Refining a nanobody against 6-carboxy-5,6,7,8-tetrahydropterin synthase

The target was bacterial 6-carboxy-5,6,7,8-tetrahydropterin synthase: MFHISKEFHFSASHQLTSLPPNHQCARQHGHNYIVVVELSAKELDALGFVRDYHDLAPLKRYIDESFDHRHLNDVLGHEKVTAECLARHFYEWCKARLPQTTAVRVSETPKTWAEYRP

The starting nanobody, numbered sequentially, was: QVQLVESGGGLAQAGGSLRLSCAASGRIDSTWSMAWFRQPPGKEREFVAAGVWSIGIKYYADSVKGRFTISRDNAKNTVYLQMNSLKPEDTAVYYCAATERLTLKNEELYDYWGQGTQVTVSS

In silico complex, binder last:
């Protein structure tokens, strides 16, 4: 099985409003997100690829238009948008368009990752 | 190719309930933003509720919070609006809308619209 991946970045903020008002996490927090999409295949195509990385350009446009430099609560209106939820969202988005999609990982910090691999 | 068909409108008494359905077809899936808007008689269309189910978010206009619930049946590709504690000011044509773009209440970003279903609430 061959695997390839591509990394995407966006900056966004969100606020957890389910906490007491003076709680540290109830304040607005800015994050630099990393999204890694994994594609896989048993066989390579005629050019020796799993998939052309250029085919991920629609995902980059989607991220740039919908997520980058946004306050996620204003765009999404949700108090509990976690890295796990984003990983599932981007996986479902990619899988519907790129059948070779096998996993998505999302990070809010360099040392912590959430992965959705169904 | 993409179509939205609303149903479930009708006449209700104040304090009553109705459930609207929006059957989606084509390539609409759980990553899309889907919403309900309404147009009261003689007024501009206004936001009611929206969601993006792959993220697990829902958002409501202040005027309907606690009374209306938006939901989705993934298997049927159908979005619902459960409308409880109806008031005469809820009288409107209700529209289902959808877009691949990520939004909740920004009407101009919704690309696909149903034809609407009339809800009338009498006092």

All structures and effects on binding described here were computed rather than measured.

The first round tried T103R in CDR3, and predicted affinity fell. Thr103 had only grazed the target's Val75, but with arginine the nanobody could not be placed reliably. A long, positive side chain may have been unwelcome near the target's Arg70.

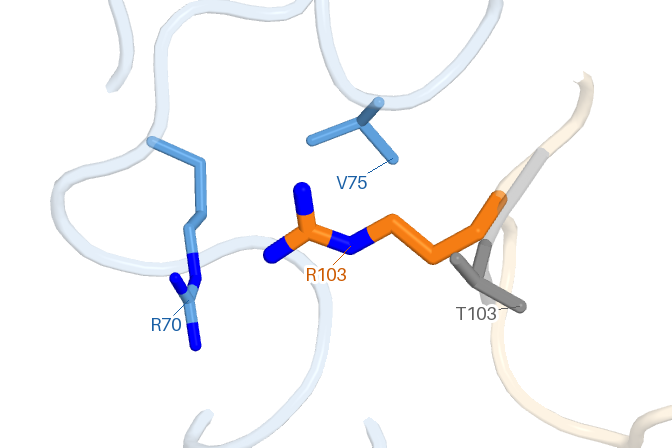
T103R near target Arg70 and Val75, with the old side chain gray, the new one orange and target residues blue. Dashes in these pictures mark polar contacts in a single prediction; a bond that most other predictions lack is treated as absent in the text.

The swap L104G, also in CDR3, was predicted to diminish binding sharply. Leu104 had rested against the target's Val75 and Leu76, and the variant had no dependable pose. Glycine probably both removed that hydrophobic cover and loosened the loop.

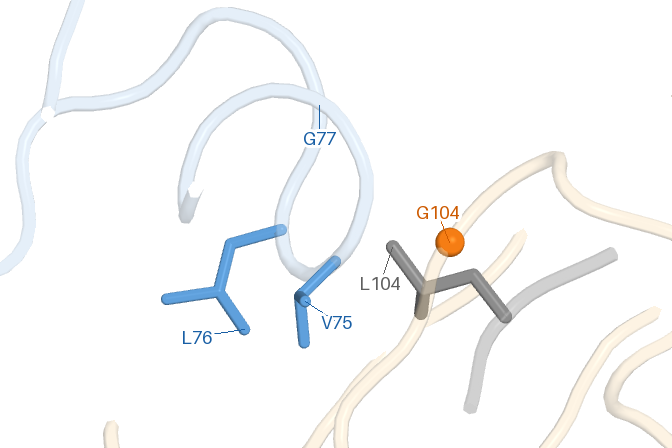
L104G beside target Val75, Leu76 and Gly77.

Y59L in CDR2 left predicted affinity about the same. Leucine lost the tyrosine's contact with the target's Gly77, while new contacts appeared elsewhere, including a backbone hydrogen bond between binder Leu104 and target Val75. The ring seemed dispensable, but the swap was not kept.

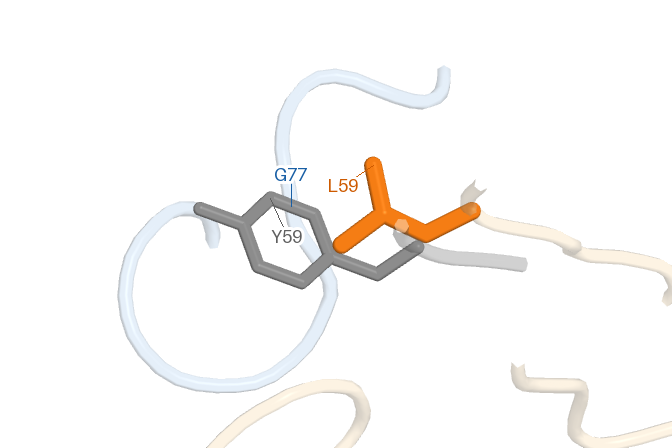
Y59L beside target Gly77.

V52Y/I57V/T103F, spanning CDR2 and CDR3, made a far poorer predicted binder. Binder Ile57 had leaned on target Leu76, while Val52 and Thr103 only brushed the target's His89 and Val75, respectively. No convincing complex emerged, and crowding by the new rings could not be separated from the shortening of Ile57.

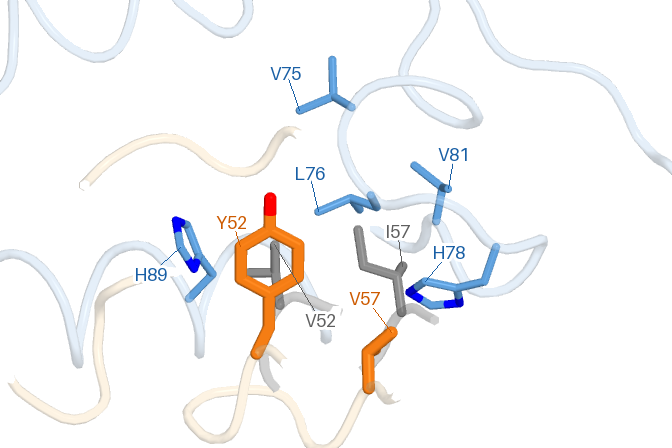
I57V and V52Y with target Val75, Leu76, His78, Val81 and His89.

L102A in CDR3 was expected to reduce affinity greatly. Leu102 had nestled against the target's Phe67, Val75 and Leu76, with a backbone hydrogen bond to target Ser66. Alanine left the pose uncertain, probably because a lone methyl group could not cover this nonpolar patch.

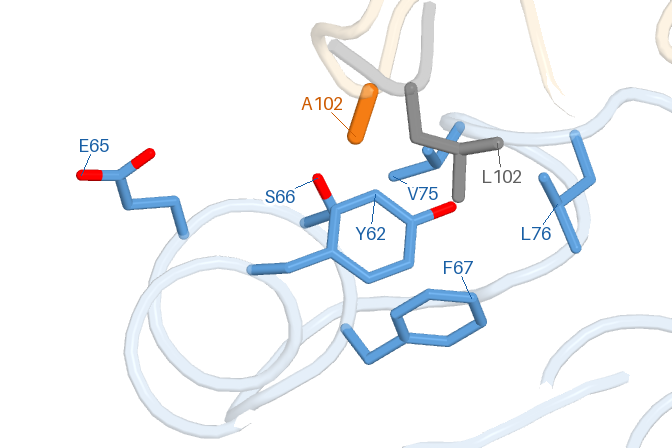
L102A, laid onto the earlier design's pose, near target Ser66, Phe67, Val75 and Leu76.

With I55S in CDR2, predicted affinity fell steeply. Ile55 had lain against the target's Val81 and His89, and the serine variant found no reliable placement, suggesting a need for hydrophobic bulk here. The starting design remained the running best.

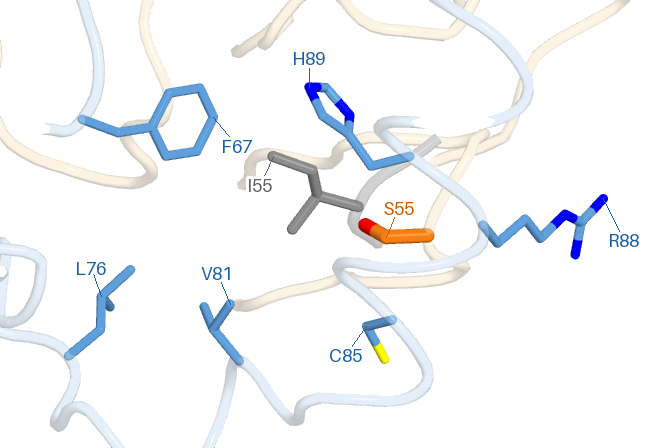
I55S among target Val81, Cys85, Arg88 and His89.

The CDR3 pair N106K/D111K was expected to enhance affinity and became the running best. Neither original residue had a steady contact with the target, nor did Lys111. Lys106 sat close to the target's Arg70, where like charges should repel, so the contacts did not explain the gain.

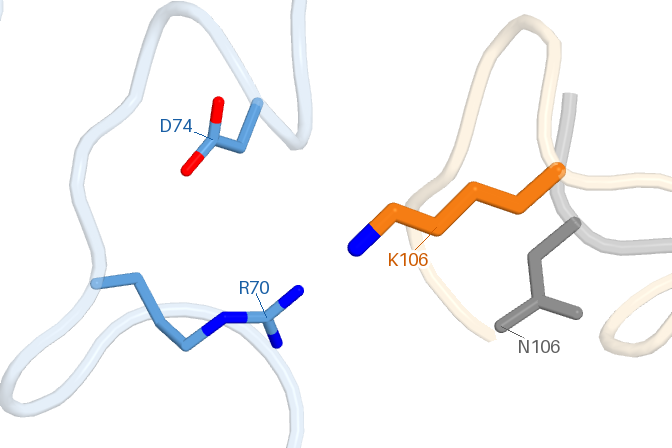
N106K near target Arg70 and Asp74.

T31V in CDR1 gave a much poorer predicted binder than the new running best. Thr31 had fitted against the target's His89, Glu92 and Trp93, whereas valine yielded no trustworthy pose. The two side chains are nearly the same size, so the hydroxyl probably suited these partly polar surroundings better than a methyl.

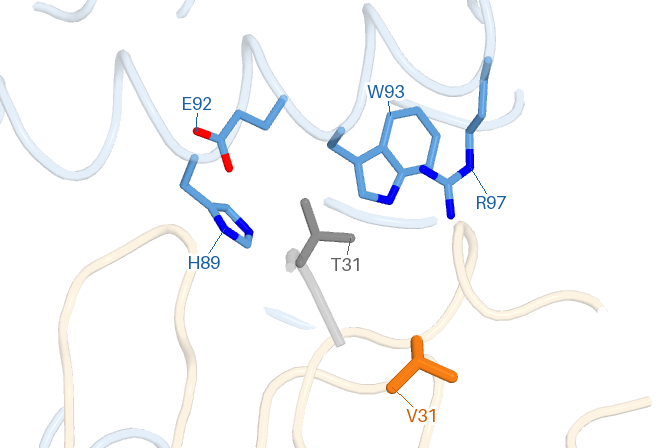
T31V, laid onto the earlier design's pose, near target His89, Glu92, Trp93 and Arg97.

I55L was predicted to boost binding and was carried forward. Leucine kept the contact with the target's His89 and traded target Val81 for Cys85 and Leu86. Moving the branch one carbon outward apparently seated it better against that helix, while preserving the hydrophobic bulk that serine had lacked.

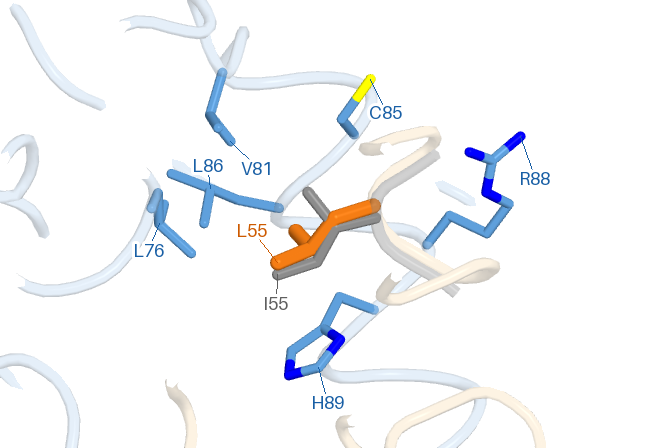
I55L among target Val81, Cys85, Leu86 and His89.

The next round tried L102V, and predicted affinity rose, giving a new running best. Valine still met the target's Phe67 and Val75, and exchanged target Leu76 for Ser66. It also restored the backbone hydrogen bond to Ser66, present at the start but since lost. Unlike alanine, valine seemed large enough for the patch, and its compactness may have let the backbone approach more closely.

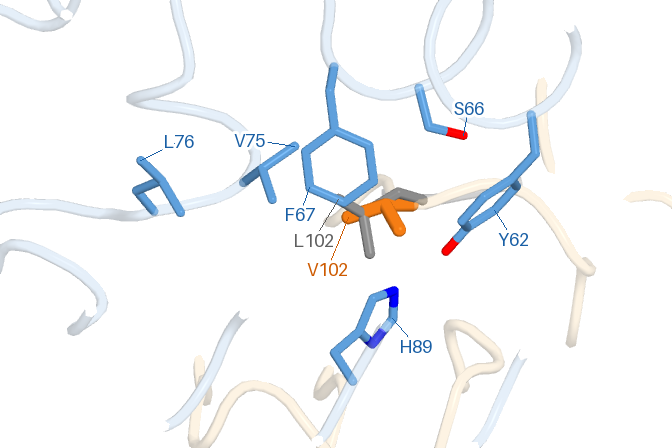
L102V among target Ser66, Phe67, Val75 and Leu76.

L104S was expected to reduce affinity and was dropped. Leu104, by then lying against the target's Asp74 and Val75, gave way to a serine that hardly reached either, and binder Val102 lost its hydrogen bond to target Ser66. Together with the glycine result, this suggested that leucine helped hold CDR3 in place.

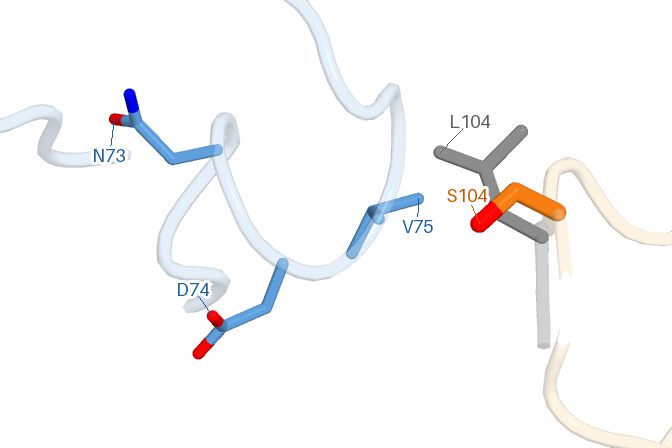
L104S beside target Asn73, Asp74 and Val75.

For L55F/T103N/K106H, predicted affinity fell a long way. Phe55 reached more of the target, adding Phe67, Leu76 and Cys85, and binder Asp29 gained a salt bridge to target Arg97. In CDR3, however, position 103 lost a hydrogen bond to target Asp74, and His106 only skimmed that residue. Binder Val102 also lost its bond to target Ser66, and Leu104 came off target Val75. These losses may have outweighed the gains, though no single swap could be blamed.

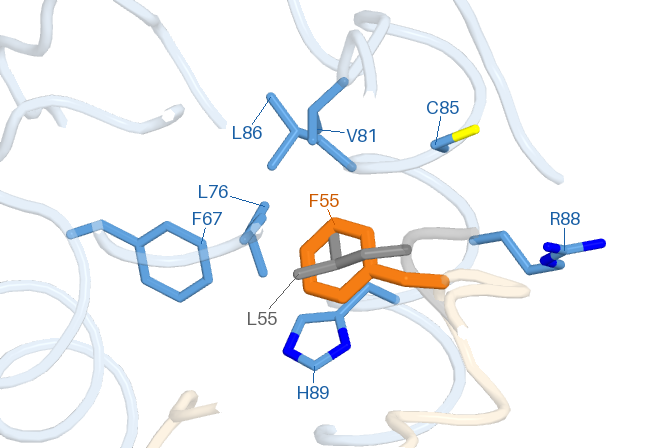
L55F among target Phe67, Leu76, Cys85, Leu86 and His89.

S30N/S54V, in CDR1 and CDR2, was predicted to diminish binding severely. Ser30 had hydrogen-bonded to the target's Glu92, while Ser54 had bonded to target His89 and made a backbone hydrogen bond with target Arg88. The variant had no well-defined pose. Valine cannot replace a hydroxyl's hydrogen bond and asparagine changes the reach, so either swap could have disturbed this network.

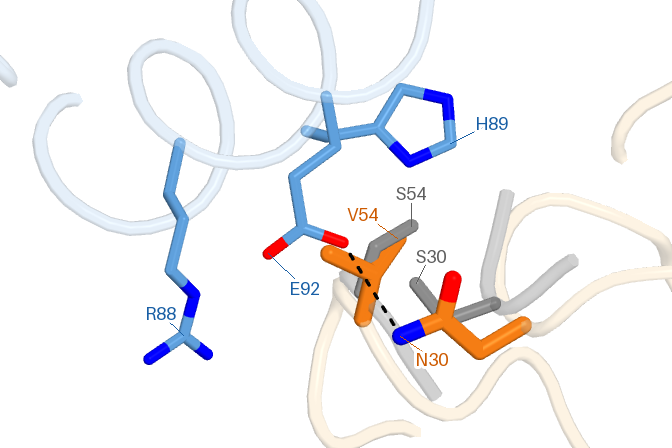
S54V and S30N with target Arg88, His89 and Glu92.

Y59S made little difference to predicted affinity and was not retained. Neither tyrosine nor serine held a steady target contact at this stage, although some CDR3 contacts shifted. As with leucine earlier, the position appeared tolerant.

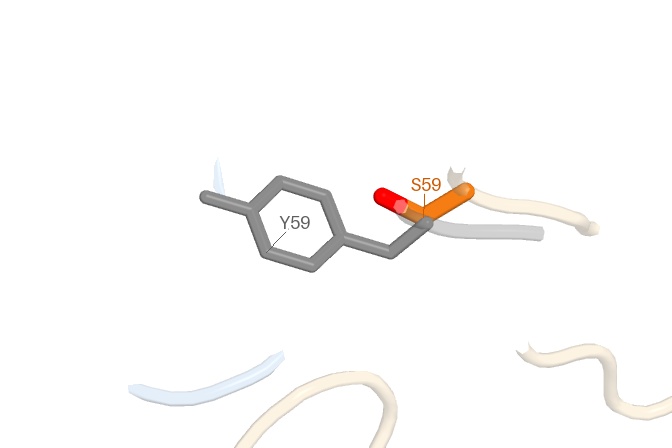
Y59S, with no target residue close enough to be drawn.

V102T produced a far poorer predicted binder. Threonine touched the target's Phe67, Val75 and Leu76 and hydrogen-bonded to target Tyr62, but the backbone bond to target Ser66 disappeared and neighboring contacts rearranged. Since threonine resembles valine in shape, the likely cost was burying a hydroxyl in a nonpolar patch.

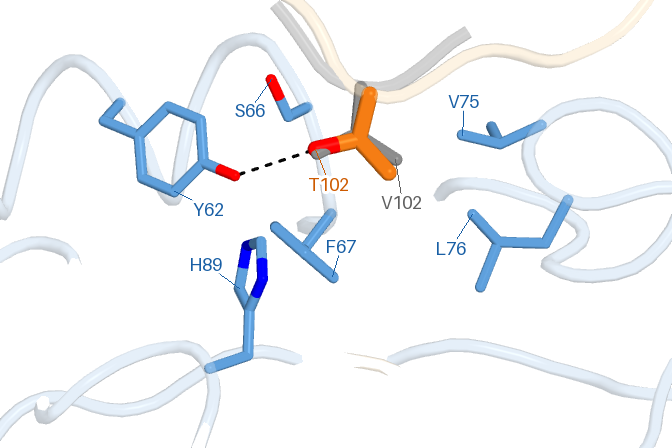
V102T among target Tyr62, Ser66, Phe67, Val75 and Leu76.

S54Y was expected to reduce affinity markedly. Ser54 had sat snugly against the target's His89, with hydrogen bonds to it and to target Arg88, and tyrosine left no credible binding arrangement. The ring was probably too large for that space, even though it carried a hydroxyl.

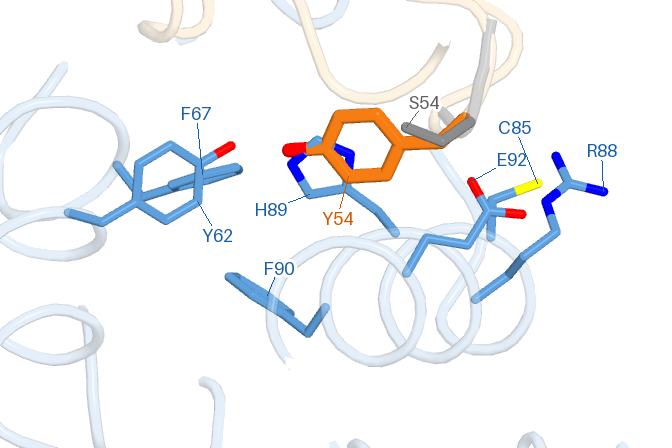
S54Y, laid onto the earlier design's pose, near target Arg88, His89, Phe90 and Glu92.

V52I/K106R/K111D was predicted to boost binding and became the running best. Ile52, like valine, just brushed the target's His89, and the restored Asp111 made no steady contact. Arg106 lightly touched target Asp74 and Val75, and neither it nor binder Arg101 now sat close to target Arg70. Binder Tyr59 met target Glu79, while Val102 traded target Val75 for Leu76 and gained a backbone hydrogen bond to target His71. Relief of charge repulsion may have helped, but the swaps were not tested separately.

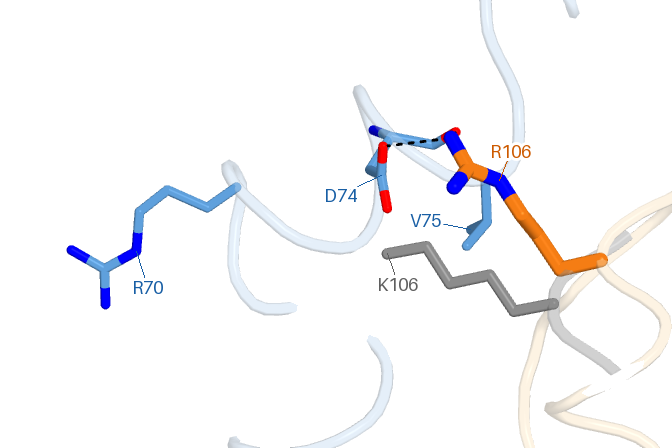
K106R near target Arg70, Asp74 and Val75.

That design was the best overall and a far better predicted binder than the start. It carried V52I/I55L/L102V/N106R: QVQLVESGGGLAQAGGSLRLSCAASGRIDSTWSMAWFRQPPGKEREFVAAGIWSLGIKYYADSVKGRFTISRDNAKNTVYLQMNSLKPEDTAVYYCAATERVTLKREELYDYWGQGTQVTVSS

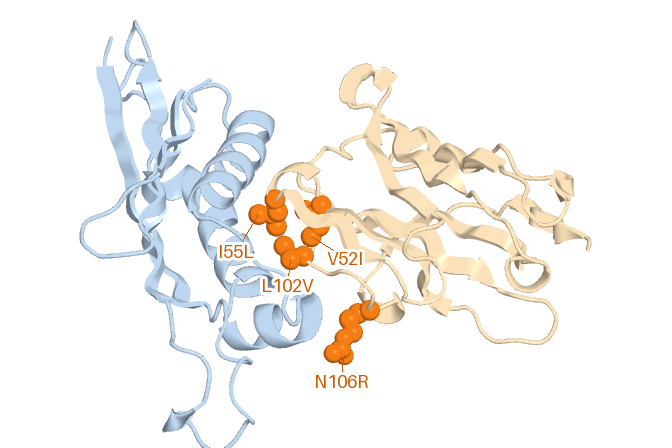
The final complex, with the target pale blue, the binder pale orange and side chains that differ from the start as orange spheres.

Against this target, the predictions favored medium-sized aliphatic side chains at the binder's hydrophobic contacts: leucine at 55 against target Leu86 and His89, valine at 102 against target Phe67 and Leu76, and leucine at 104 near target Val75 and Leu76. Along the target helix bearing Arg88, His89 and Glu92, they favored small hydroxyl residues, namely binder Thr31, Ser54 and, less certainly, Ser30. Binder Ile57 on target Leu76 and the salt bridge from binder Glu100 to target Arg97 were present at both start and finish, though neither was tested alone. Position 59 tolerated change.

The predictions argued against tiny or polar residues at 55, 102 and 104, valine at 31, a bulky ring at 54 and arginine at 103. Every design that introduced phenylalanine or tyrosine fared much worse, although most of those also carried other swaps.